Interviewer: The target is a bacterial electron transfer flavoprotein alpha subunit C-terminal domain-containing protein, with this sequence: MPGVPELMKIQPPTALDDLRVSFKGYIEPPYGDVDITKVPILVSVGRGLQQRENLVLAEELAAVLGGTVSASRPVVDQGWLPSSRLVGKSGKTVKPKLYLALGISGAPEHIEGMREAELVVAVNTDEMAPIYDIAHFGTAVDALTLLLVLIEKIKATKGD

The starting design is a 94-residue minibinder: DDDDEFPFDFDEDPTTPDVFRIFNTALYKASPLLSGPRPEHAGVSREEIERLVELAKSNPLIKDVTRRDRGGSEVIRYTYVNGSSVTFFIRYPQ

Where do they meet?

Designer: The binder's third strand runs along the target's Gly138 and Thr139, linked by backbone hydrogen bonds. Its first helix faces a hydrophobic patch around the target's Phe137, and binder arginines form salt bridges with the target's Glu127 and Asp133. All structures and binding effects here are computed, not measured.

Interviewer: The first candidate changes the binder's Lys29 to Gln, in the first helix, and Phe89 to Leu, in the third strand. What happens?

Designer: Predicted binding is weaker, so the starting design stays. Phe89 lies against the target's Glu127, Tyr132 and Gly138. Leucine keeps the backbone hydrogen bond to Gly138, but its side chain reaches only Tyr132. Gln29 merely grazes the target's Leu119. Losing the broad ring may be the cost, though the mutations aren't tested separately.

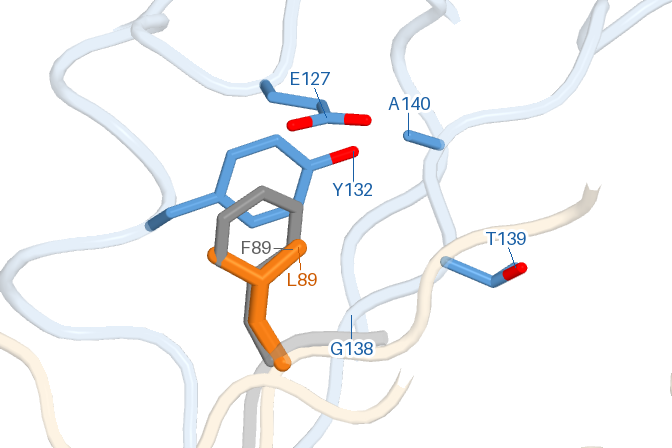
Phe89 to Leu near the target's Glu127, Tyr132 and Gly138, with the old side chain gray, the new one orange and target residues blue. Each close-up shows one of several predicted models, with close polar atoms joined by dashes; only those that persist from model to model count as bonds in the text.

Interviewer: What about Phe6 to Leu and Arg91 to Lys, both in loops?

Designer: The pair is predicted to be harmless, with no gain, and isn't kept. Position 6 has no steady contact with the target. Lysine, long and positive like arginine, preserves the hydrogen bonds to the backbone of the target's Asp133 and His136, which may explain the tolerance.

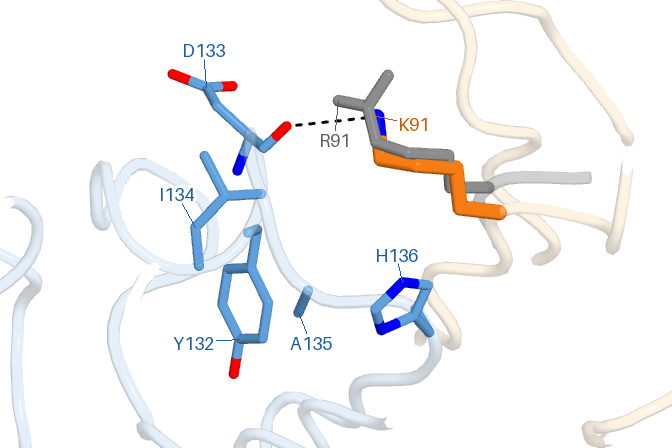
Arg91 to Lys beside the target's Asp133, Ile134, Ala135 and His136.

Interviewer: And Arg91 to Lys with Phe23 to Leu, in the first helix?

Designer: Predicted binding is about the same, so neither carries forward. Phe23 touches the target's Leu100, Val121, Phe137 and Leu150. The smaller leucine settles against Phe137 and Leu146, apparently an adequate hydrophobic substitute. Lys91 again keeps its hydrogen bonds.

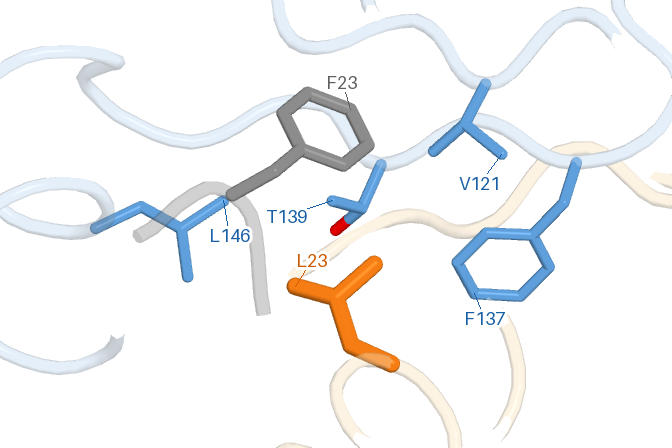
Phe23 to Leu near the target's Phe137 and Leu146, with the old binder laid onto the new pose.

Interviewer: Next is Asp9 to Glu, in a loop, with Ser73 to Thr, in the second strand.

Designer: That is predicted to boost binding, and it becomes the best design so far. Ser73 only brushes the target's Tyr132, whereas threonine hydrogen-bonds to its backbone. Glu9, like the aspartate, makes no lasting contact. The binder also shifts, bringing its Arg91 against the target's Ala135, so the new bond is just one possible cause.

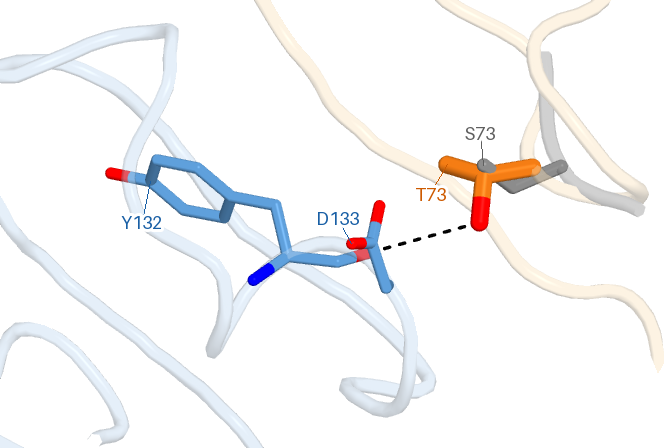
Ser73 to Thr beside the target's Tyr132 and Asp133.

Interviewer: How do Pro7 to Val, in a loop, and Leu27 to Met, in the first helix, fare?

Designer: The calculation has no real preference, and they aren't adopted. Position 7 stays off the interface. Methionine keeps leucine's contact with the target's Leu98 and trades Leu150 for Leu65, seemingly an even exchange of hydrophobic partners.

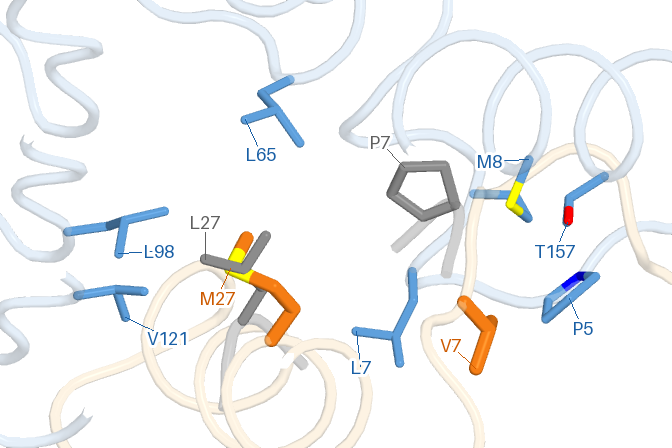
Leu27 to Met and Pro7 to Val, with target residues including Leu65 and Leu98.

Interviewer: What of Phe20 to Leu and Ile22 to Phe, both in that helix?

Designer: They are favored by the calculation, and both join the best design so far. Leu20 keeps the contact with the target's Val149 and adds Lys153, whose long carbon chain can suit a hydrophobic neighbor. Phe22 meets the target's Phe137 as isoleucine does, but offers an aromatic ring. Either could be responsible.

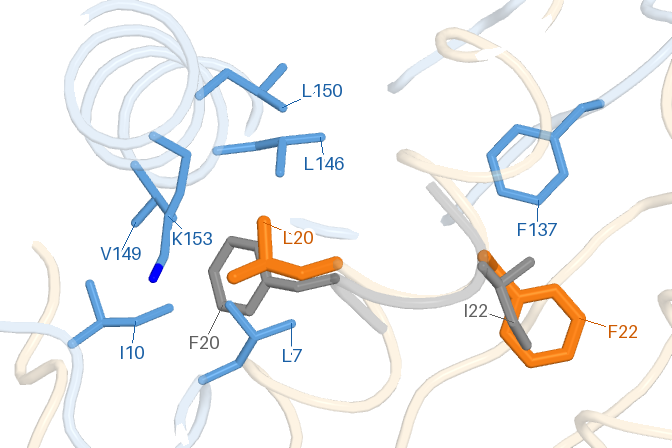
Phe20 to Leu and Ile22 to Phe near the target's Phe137, Val149 and Lys153.

Interviewer: Suppose the binder takes Phe23 to Val and Phe89 to Val.

Designer: This is predicted to diminish binding, so both phenylalanines stay. Val23 only skims the hydrophobic patch that Phe23 fills. Val89 keeps its backbone bond and touches the target's Tyr132, but no longer covers Glu127 or Gly138. Valine looks too short at one or both positions.

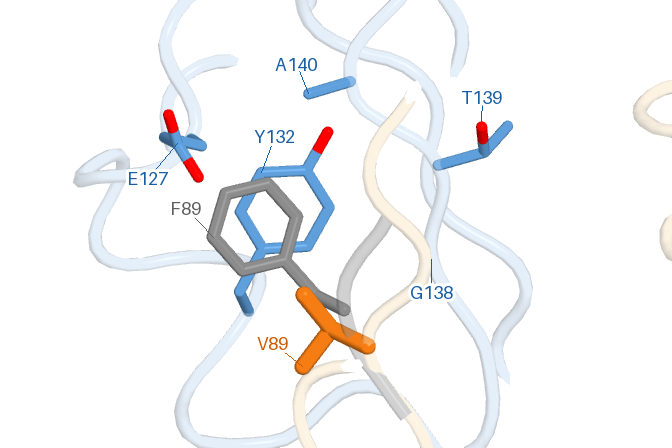
Phe89 to Val near the target's Glu127, Tyr132 and Gly138.

Interviewer: And Ala42 to Leu, in a loop, with Leu55 to Ala, in the second helix?

Designer: Predicted binding hardly changes, and the candidate is set aside. Ala42 just grazes the target's Glu118, while leucine rests against Lys97, Glu118 and Leu119. Position 55 is away from the target. Extra contact with this partly charged surface brings no evident benefit.

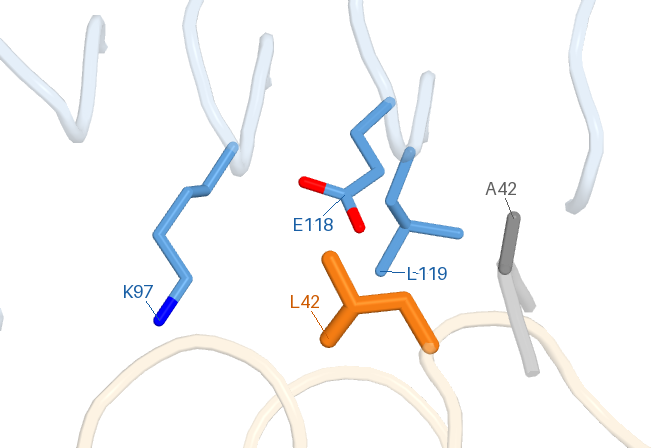
Ala42 to Leu by the target's Lys97, Glu118 and Leu119, with the old binder laid onto the new pose.

Interviewer: How about Phe23 to Arg with Leu55 to Trp?

Designer: The combination is predicted to be harmful and is dropped. Arg23 holds none of phenylalanine's contacts, and as the binder moves, its Ala30 leaves the target's Leu98. Trp55 stays clear of the target. The likely problem is a charge where the target presents a hydrophobic surface.

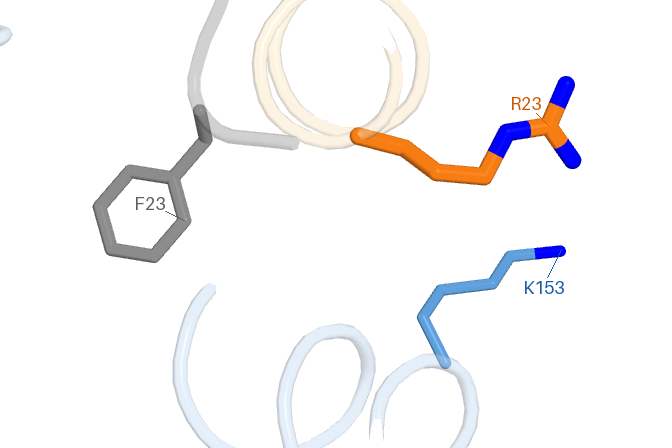
Phe23 to Arg with the target's Lys153, the old binder laid onto the new pose.

Interviewer: What happens with Pro17 to Ala and Phe23 to Leu, both in the first helix?

Designer: Predicted binding holds level, so the best design so far is unchanged. Position 17 has no steady target partner. Leu23 gives up the target's Leu100 and Val121 but retains Phe137, Leu146 and Leu150, which again seems sufficient.

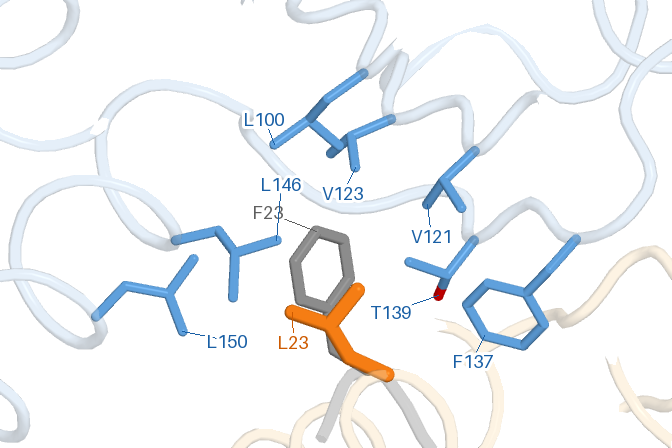
Phe23 to Leu among the target's Leu100, Val121, Phe137, Leu146 and Leu150.

Interviewer: Now take the loop mutations Glu5 to Trp and Arg91 to Phe.

Designer: Predicted binding is much weaker, and neither is kept. Arg91 hydrogen-bonds to the backbone of the target's Asp133 and lies along Asp133, Ile134 and Ala135. Phenylalanine holds only His136, and its ring cannot donate that hydrogen bond. Since lysine keeps the bond and is tolerated, I suspect this loss, although Trp5, off the interface, could contribute.

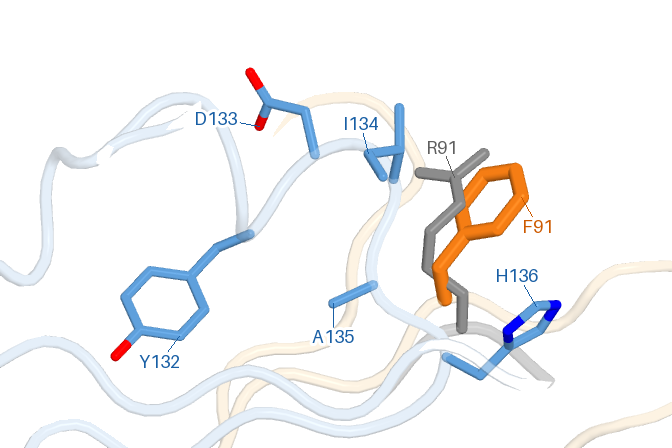
Arg91 to Phe beside the target's Asp133, Ile134, Ala135 and His136.

Interviewer: And Phe8 to Asn, in a loop, with Phe89 to Arg?

Designer: The calculation disfavors them, so they are discarded. Position 8 has no steady contact either way. Arg89 still touches the target's Tyr132 and Gly138, and hydrogen-bonds to the Glu127 backbone. But the binder's Arg70 and Thr87 lose their own bonds to Glu127, so the new arginine may disrupt more than it adds.

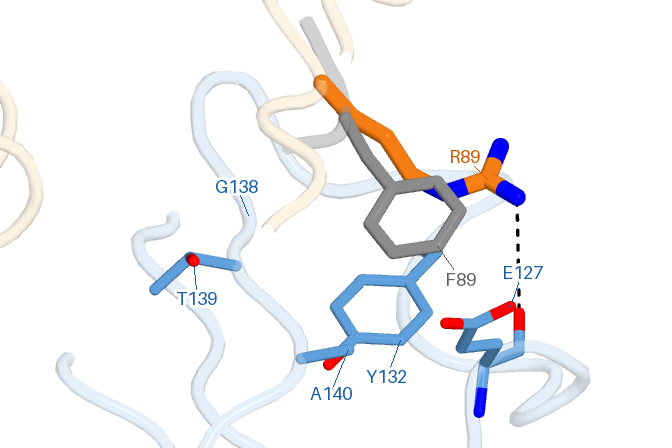
Phe89 to Arg near the target's Glu127, Tyr132 and Gly138.

Interviewer: What about Leu20 to Phe with Phe89 to His?

Designer: These are predicted to diminish binding sharply and aren't carried forward. Phe20 loses the target's Lys153. The smaller, more polar His89 keeps Tyr132 and Gly138 but misses Glu127, and the binder's Arg70 loses its bond to that residue's backbone. Both mutations may share the blame.

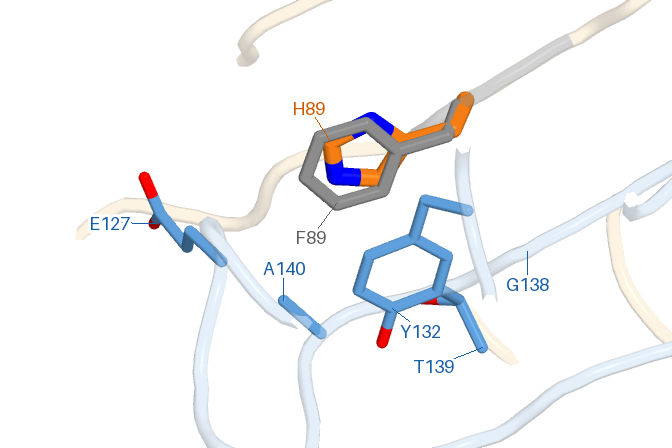
Phe89 to His near the target's Glu127, Tyr132 and Gly138.

Interviewer: How does the binder respond to Phe6 to Gln and Thr73 to Val?

Designer: They are predicted to be harmless but no improvement, so Thr73 stays. Position 6 remains off the interface. Valine has threonine's shape without the hydroxyl, and loses the hydrogen bond to the target's Tyr132. That bond therefore looks dispensable, which casts doubt on it as the source of the earlier gain.

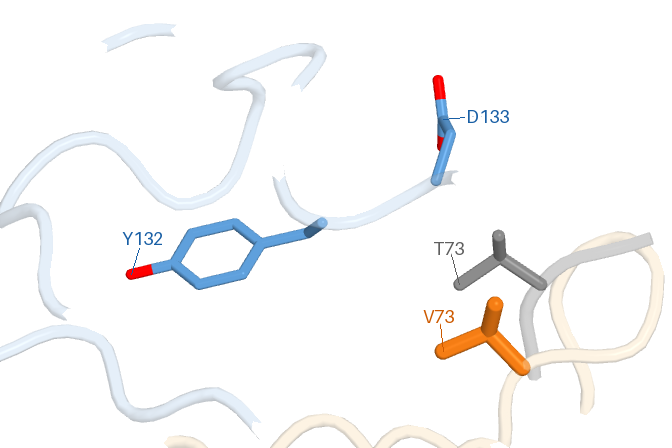
Thr73 to Val beside the target's Tyr132 and Asp133.

Interviewer: And Phe23 to Leu with Thr25 to Met, also in the first helix?

Designer: Predicted binding is stronger, making this the best design so far. Leu23 touches the target's Phe137 and Leu146, giving up Leu100, Val121 and Leu150. Neither residue at position 25 has a steady target contact. Leucine brings no gain in its other pairings, so Met25 may help indirectly, perhaps through methionine's greater preference for helices. The contacts don't explain it.

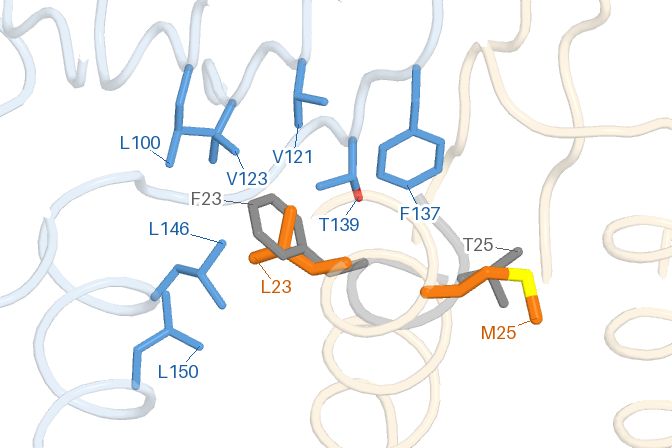
Phe23 to Leu and Thr25 to Met, with target residues including Phe137, Leu146 and Leu150.

Interviewer: What do Phe22 to Tyr and Leu34 to Ile do in that helix?

Designer: Predicted binding is essentially unchanged, and they aren't kept. Tyrosine's ring meets the target's Phe137 as phenylalanine's does. Ile34 loses leucine's contact with the target's Ile41 and only brushes Lys97, suggesting that contact matters little.

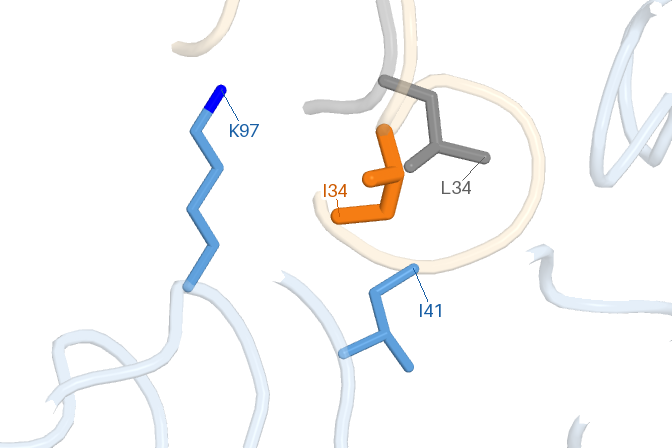
Leu34 to Ile near the target's Ile41 and Lys97, with the old binder laid onto the new pose.

Interviewer: Which design is best overall?

Designer: The one carrying Asp9 to Glu, Phe20 to Leu, Ile22 to Phe, Phe23 to Leu, Thr25 to Met and Ser73 to Thr. Its predicted binding is far stronger than the starting design's, and its modelled interface is confident.

Its sequence is: DDDDEFPFEFDEDPTTPDVLRFLNMALYKASPLLSGPRPEHAGVSREEIERLVELAKSNPLIKDVTRRDRGGTEVIRYTYVNGSSVTFFIRYPQ

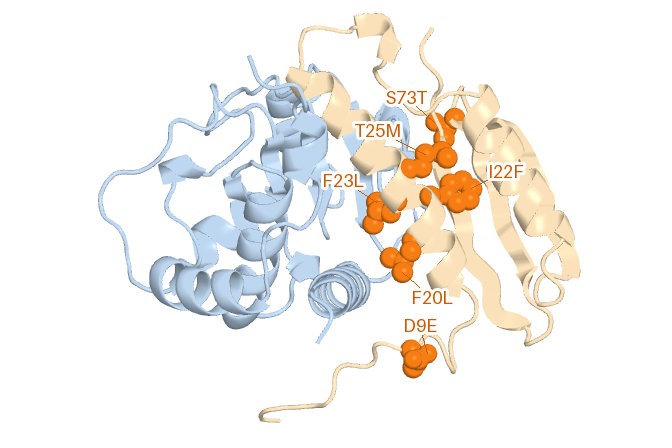
The final complex, with the target pale blue, the binder pale orange and side chains that differ from the start as orange spheres.

Interviewer: So what does this target want from a binder?

Designer: The predictions favor a strand paired along the target's Gly138 to Ala140, with phenylalanine at binder position 89 covering Glu127, Tyr132 and Gly138. They favor arginine or lysine at 91, able to hydrogen-bond to the Asp133 backbone. The binder's Arg70, Arg77 and Thr87 supply polar contacts around the target's Glu127 and Asp133, though none is varied here.

On the helix, they favor hydrophobic side chains: leucine at 20 against the target's Val149 and Lys153, an aromatic ring at 22 against Phe137, and leucine or phenylalanine at 23. The choices to avoid are valine or arginine at 23, phenylalanine at 91, and leucine, valine, arginine or histidine at 89. Because every mutation comes paired with another, each preference remains an inference.